Designing a minibinder against single-stranded DNA-binding protein

Our target is single-stranded DNA-binding protein: MAGETIITVVGNLTADPELRFTQNGLPVASFTIASTPRSFDRTAQEWKDGDALFLRASCWREFAEHVAGSLTKGMRVIATGRLRQRAYQDREGVQRTAIELEVDEIGPSLRYATAQVTRAARTDGQQRPAASAPVEEQWATSEPPAGEWAGGFGDDTPF

We start from this 78-residue, three-helix minibinder: SLRALAKDQYREFAALEANGEYEKLLRKAKIFVDFLGDTLYLLEEAGDTEEYIAKVDRAYEAFRELYRRAKARYKAAQ

Here is the predicted structure of the unmutated complex.
């Protein structure tokens, strides 16, 4: 694949991967890898966390099913894939650059953990049992709690 | 899932405000607002379902409002 930008990222899953199906019925697993760089603060003489990098990652088809069935929130992972960039204009006319990782390979990091690996069953033209529907999360279906001028964050999320 | 991430971020922002860490709050919230906006665009480009896109849209708008209000509160306290 000439010209593609291949990167490797090490970070933690911010939540369980979400297995979904597009309008065309194509399986996709979506997840976010958080990578928080640390740097040495010479003034304070200590290591400080920088801002987290949130990298949206996705993978497709049977691979998506394996990822969604294997990885969970908080796991440290090593992922490699193709970095993609999309320029677009948002609803207010501001130019934005959306970045995502199309994952080619991903695995648990074994730096602080052990793992067991189970070989996936082959599908040699046999019908695959329908994947279980993802656990449907309850999103807010009404207007968010009032956005007050002096209001802080409420106990319930507005979404 | 994206909803779980958003809930965790909401809690972190609430804690930052409670601790008076307004500069960190605004910086992190802006990053997450932009992340959600980009995510919404990518879902539309990938042809995701209108149902899911609407849920992410709602979260995006909620965080934009929270950011705007937090910024106003910090500016008023300056």

The binder's second helix lies across target strands bearing T32, F54, R56, R86, Y88 and A98. Salt bridges surround this patch, while the first and third helices hold the target's C-terminal tail, which ends at F159. All the structures and changes in binding we discuss come from computation, not experiment. Each design adds mutations to the best binder so far, which we call the reference.

We begin with A14W, R64Y and R73N. A14 rests against target F153, R64 forms a salt bridge with target E92, and R73 grazes the tail. Predicted affinity falls. The binder shifts, its W14 meets target D156, and its Y64 hydrogen-bonds to E92. Giving up the charge pair may be part of the cost.

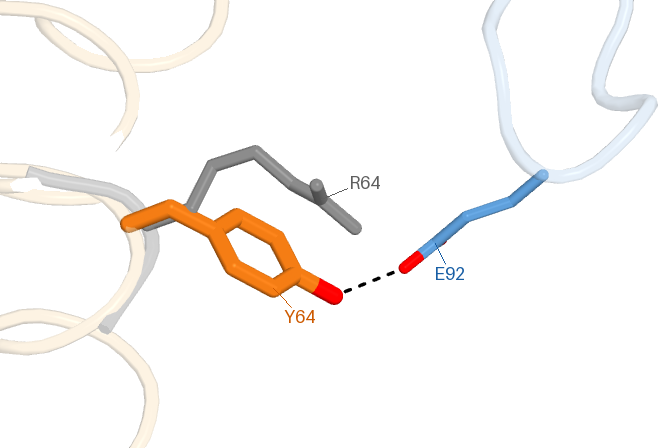
R64Y beside target E92, with the old binder overlaid on the new pose, the old side chain gray, the new orange and the target blue. Each close-up shows one of several predicted models, with close polar atoms joined by dashes; the text goes by what most predictions agree on, which may be fewer bonds.

Next come R27L, A46S and R64E. R27 pairs with target D51 and R64 with target E92, while A46 has no regular partner. The predicted effect is negative. Binder L27 hardly reaches D51, and E64 puts a negative charge beside E92. These two acidic sites probably prefer positive partners.

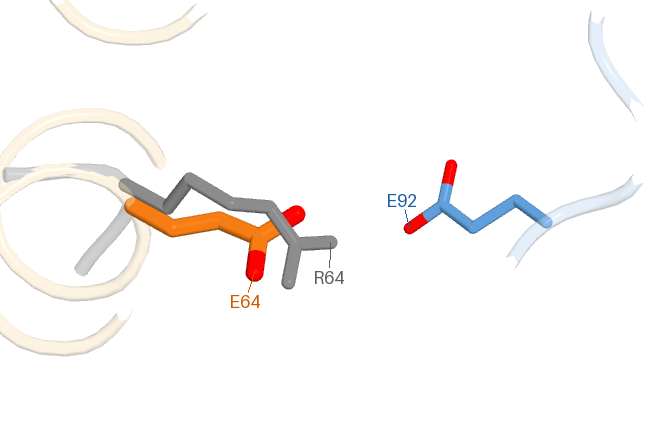
R64E beside target E92.

Now take F35L, D57E and A72K. F35 sits on target T32, F54 and R56, D57 pairs with target R91, and A72 makes no lasting contact. Predicted affinity is far lower. No reliable pose emerges, so we can only suspect that leucine covers the strands less well than a ring.

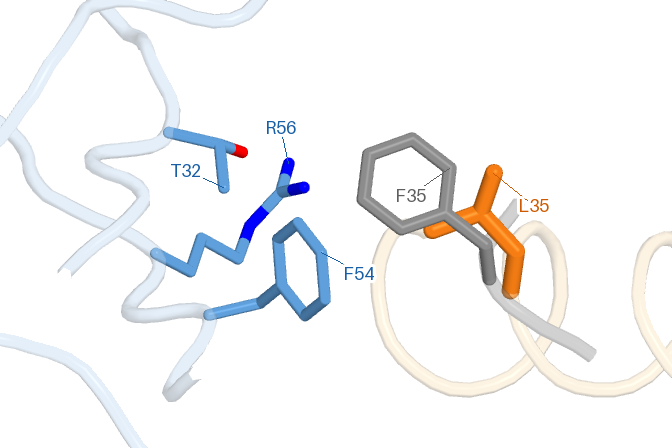
F35L with target T32, F54 and R56.

With K7L, Q9A and R68K, we replace a lysine against target T157 and F159, a glutamine grazing target F54, and an unengaged arginine. This is expected to be a weaker binder. Its L7 keeps both partners and its K68 pairs with target E92, although its L5 leaves target T32. The contacts offer no clear explanation.

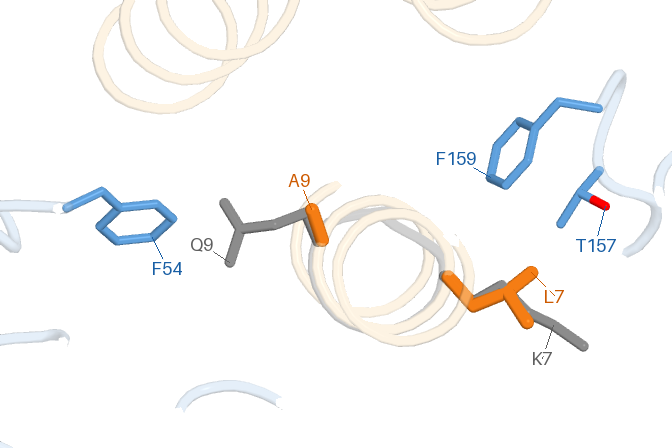
K7L and Q9A with target F54, T157 and F159.

S1R, A4I and A6G alter the binder's N-terminal end. S1 hydrogen-bonds to target D16 and E137, A4 skims target A15 and E137, and A6 touches target F159. Predicted affinity decreases. In a shifted pose, binder I4 reaches target K73, but R1 loses both bonds and G6 only brushes the tail. This end seems less well anchored.

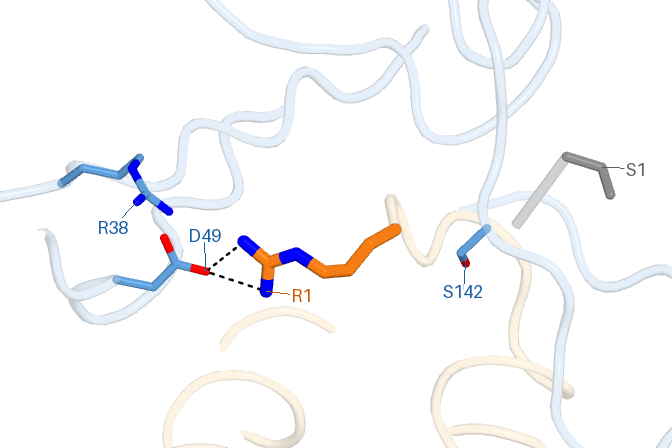
S1R with target R38, D49 and S142, the old binder overlaid on the new pose.

Consider Y10W, A14L and L42N. Y10 nestles among target F153, T157, P158 and F159, A14 also touches F153, and L42 lies against target R56, R86, A98 and E100. Predicted affinity falls sharply. The binder cannot be placed with confidence, perhaps because its tail and strand contacts are disturbed together.

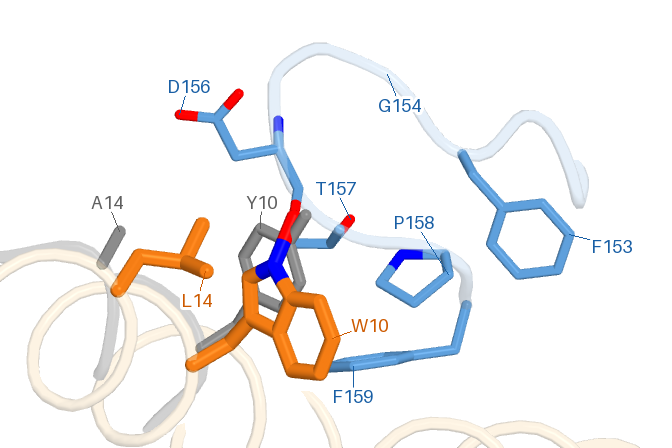
Y10W and A14L with the target's tail, including F153 and F159.

The next design combines L42Y, R64L and L66F. L42 occupies that strand patch, R64 pairs with target E92, and L66 touches target F153. Predicted affinity is lower. Binder Y42 adds a hydrogen bond to the backbone of target A98, but the pose moves, L64 cannot form a salt bridge, and F66 leaves the tail. The losses may outweigh the gain.

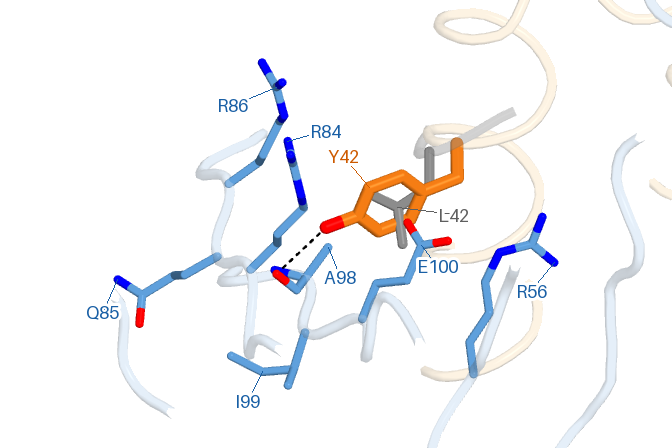
L42Y with target R56, R86, A98, I99 and E100.

What about A6L, F35W and E65R? A6 touches target F159, F35 spans target T32, F54 and R56, and E65 has no stable partner. The predicted effect is strongly negative. The binder shifts, and although its L6 and R65 gain tail contacts, its W35 retains only T32. Together with the F35L design, this suggests that phenylalanine fits particularly well, though neither substitution is tested alone.

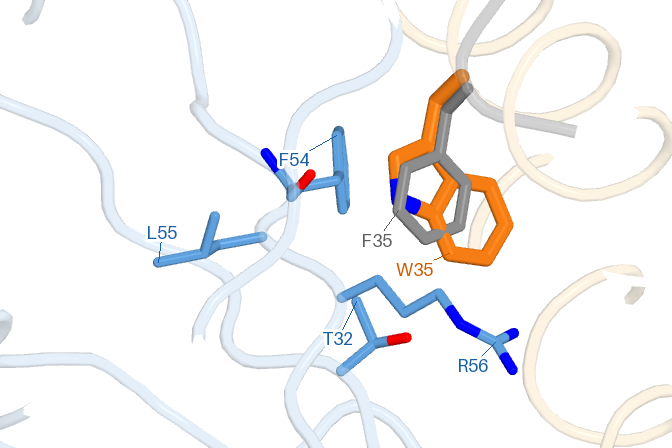
F35W with target T32, F54, L55 and R56.

Y10F, A14L and L25R each replace a residue touching target F153. Predicted affinity is essentially unchanged, and we keep the reference. Binder F10 still holds target T157, P158 and F159, while contacts with F153 disappear across the binder. That target ring therefore looks dispensable.

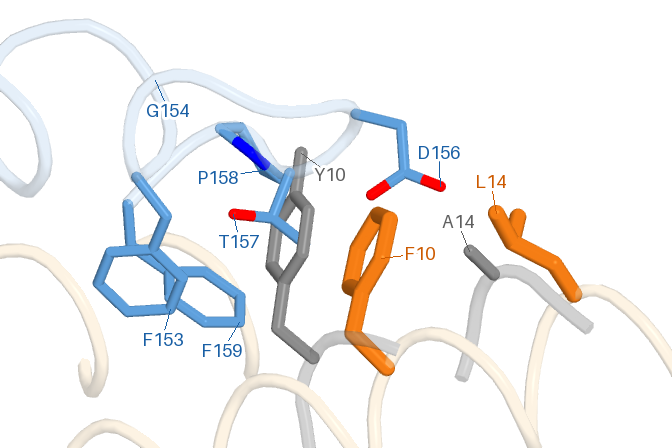
Y10F and A14L with target F153, T157, P158 and F159.

We turn to Y41H, L42N and K55M. Y41 lies against target R86 and Y88, L42 covers the neighboring strand patch, and K55 pairs with target E136 and touches W139. Predicted affinity decreases. In the shifted complex, binder H41 keeps Y88, N42 hydrogen-bonds to target E100, and M55 loses both partners. Either reduced packing or the missing salt bridge could be responsible.

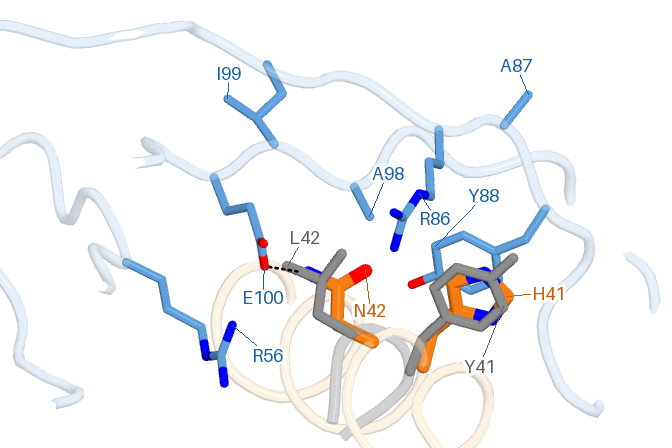
L42N and Y41H with target R56, R86, Y88 and E100.

In S1N, L42W and R69E, the old serine bonds to target D16 and E137, the leucine sits on the strands, and the arginine contacts target G147 and W149. The predicted effect is about neutral, so the reference stays. Binder N1 keeps the backbone bond to D16, while W42 and E69 bond to the target backbone at I99 and A150, respectively. Position 42 apparently has room for a large ring.

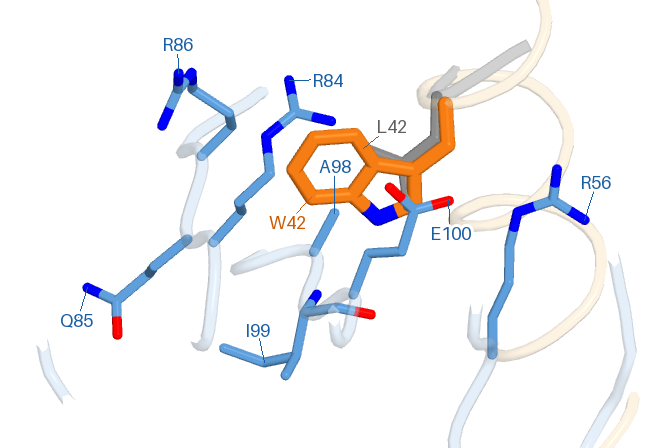
L42W with target R56, R84, R86, A98, I99 and E100.

Next are Q9N, L25P and R73K. Q9 brushes target F54, L25 touches target F153, and R73 skims the tail. We expect a weaker binder from this combination. Its N9 still grazes F54, but its P25 and K73 have no lasting contacts. Proline may also unsettle the second helix, since it lacks a backbone hydrogen-bond donor.

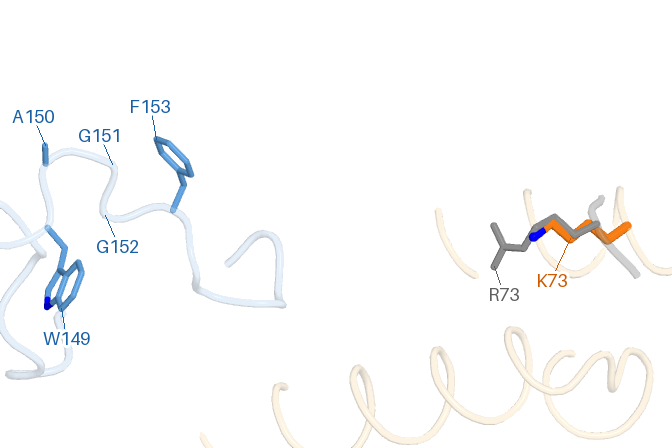
R73K with target residues W149 through F153.

L5K, L42V and R73E change a leucine against target T14 and T32, the leucine beside target A98, and the arginine skimming the tail. Predicted affinity falls steeply. There is no trustworthy pose to inspect. Burying a charge at position 5 could be costly, as could valine's poor fit to a helix.

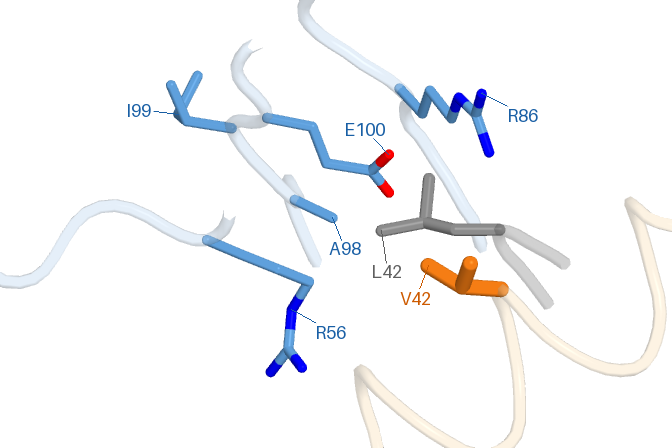
L42V with target R56, R86, A98, I99 and E100.

Now we have Y10I, K28L and E44D. Y10 lies along the tail and bonds to the backbone of target G154, K28 grazes target D51, and E44 is unengaged. Predicted affinity is lower. Binder L28 settles against D51, while I10 touches target W149, F153 and F159 but loses G154, T157 and P158. A smaller, branched side chain may support the tail's end less well.

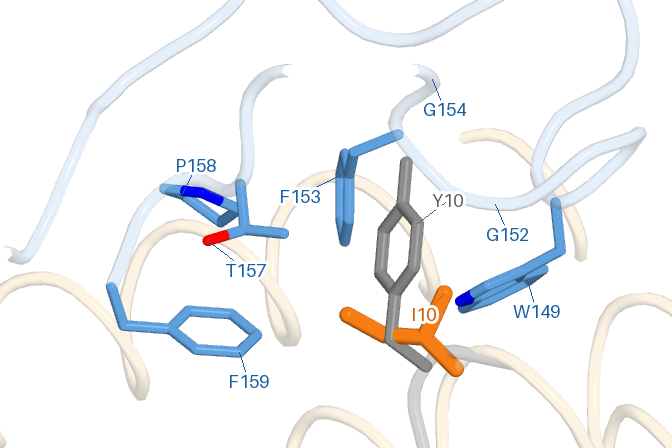
Y10I with target W149, F153, T157, P158 and F159.

Another design brings together L5F, Y41H and L42N. L5 touches target T14 and T32, Y41 meets target R86 and Y88, and L42 covers the patch around target A98. Predicted affinity rises, and all three mutations enter the reference. Binder F5 keeps its predecessor's partners and adds target F54, while H41 touches Y88 and N42 bonds to target E100. We saw Y41H and L42N fare worse alongside K55M, so the difference plausibly lies in the ring at position 5, in keeping K55, or in both.

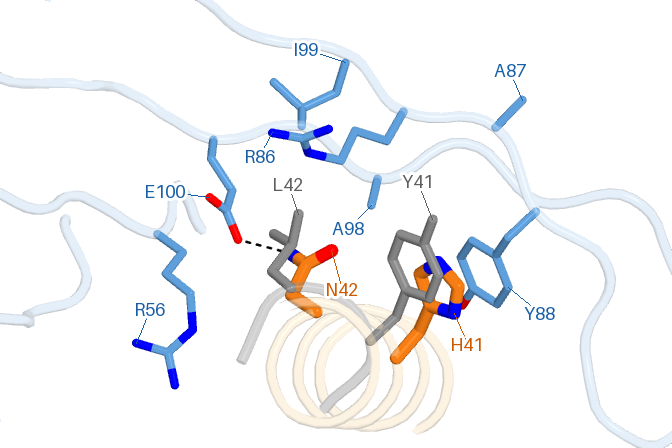
L42N and Y41H with target R86, Y88, A98 and E100.

From this reference come L2F, L40G and D57S. L2 lightly contacts target E18 and W149, L40 grazes target R91, and D57 forms a salt bridge with that arginine. This is expected to be a much weaker binder. The pose shifts, and the backbone of its F2 bonds to E18, but G40 and S57 hold nothing. The lost charge pair and a flexible glycine within a helix are both plausible causes.

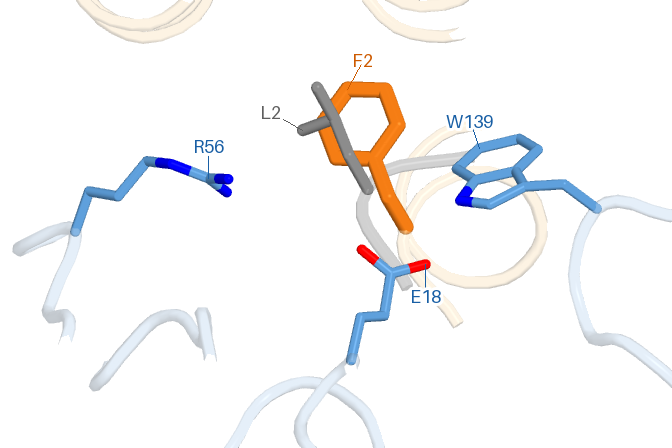
L2F with target E18, R56 and W139.

Then we try Y10F, K30D and R58K. Y10 rests on target T157, P158 and F159, K30 sits near the like charge of target R96, and R58 now touches F159. Predicted affinity decreases greatly. Binder F10 keeps its partners, D30 has none, and K58 trades F159 for a salt bridge with target E143. These contacts hardly explain so large a drop, though the earlier neutral design containing Y10F casts suspicion on the other two mutations.

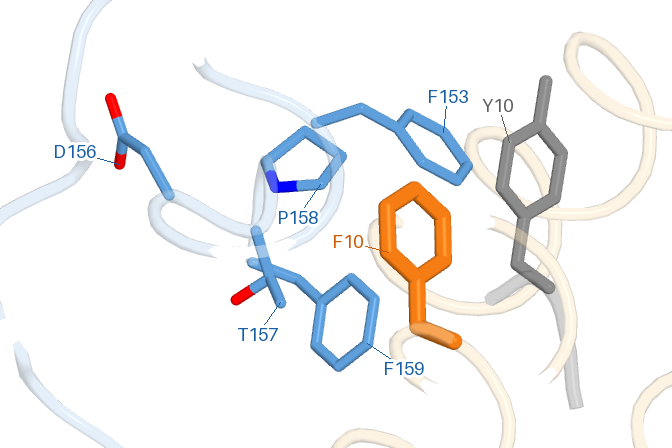
Y10F with target F153 and D156 through F159.

Take A6M, D38Q and T39L. A6 touches target F159, D38 hydrogen-bonds to target Y88 and lies against A98, and T39 meets target R56. The predicted effect is positive, and this becomes the reference. The binder shifts, with M6 and L39 keeping those partners and Q38 reaching the backbone of target I99. The larger nonpolar side chains may better cover the F159 ring and the hydrocarbon stem of R56.

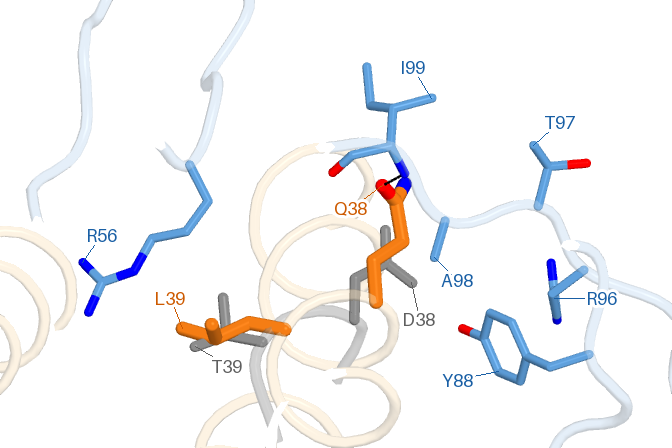
D38Q and T39L with target R56, Y88 and R96 through I99.

Now consider Q38D, A59G and R73K. Q38 bonds to target Y88 and I99, A59 touches target F159, and R73 has no persistent contact. Predicted affinity increases, and we keep these mutations. Binder D38 regains its side-chain bond to Y88, and both it and binder D34 form salt bridges with target R96. The binder's G59 only brushes F159, and its K73 stays unengaged. Charge pairing is the likeliest explanation, which hints that the previous gain owed more to A6M or T39L than to glutamine.

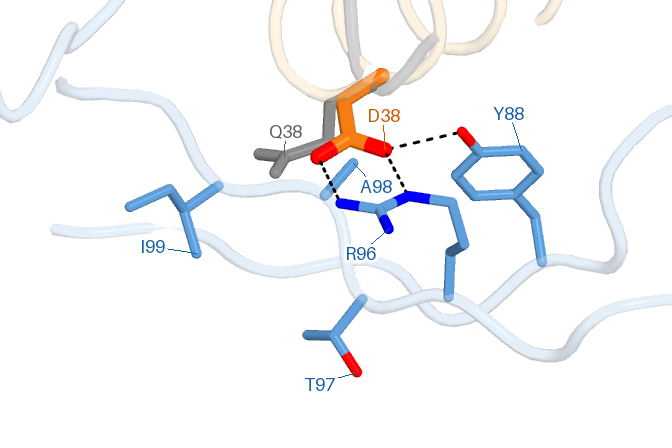
Q38D with target Y88 and R96 through I99.

That design is the best overall, with a predicted affinity far higher than the start's and a confidently modelled interface. It carries L5F, A6M, T39L, Y41H, L42N, A59G and R73K: SLRAFMKDQYREFAALEANGEYEKLLRKAKIFVDFLGDLLHNLEEAGDTEEYIAKVDRGYEAFRELYRRAKAKYKAAQ

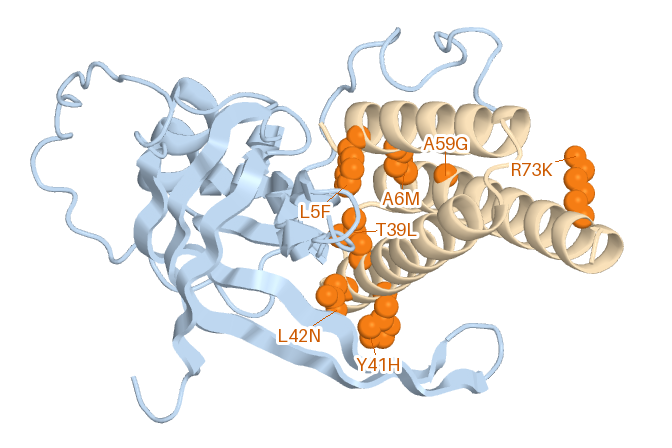
The final complex, with the target pale blue, the binder pale orange and side chains that differ from the start as orange spheres.

So what does this target want? Since the mutations come in groups, our lessons about single positions are inferences. The predictions favor a nonpolar center, with phenylalanines at binder positions 5 and 35 over target T32 and F54, and leucine at 39 against target R56. They favor cradling target F159 with binder M6, A62, F63 and a tyrosine-sized ring at 10, whereas target F153 seems optional. Beside the center, binder H41 meets target Y88, and position 42 can accommodate asparagine or tryptophan, depending on the accompanying mutations.

Around this center, the predictions favor complementary charges: binder D34 and D38 for target R96, binder D57 and E61 for target R91, and binder R27 and R64 for target D51 and E92. They disfavor designs that break these pairs, resize the ring at 35, put a charge at 5, or introduce proline or glycine into the second helix.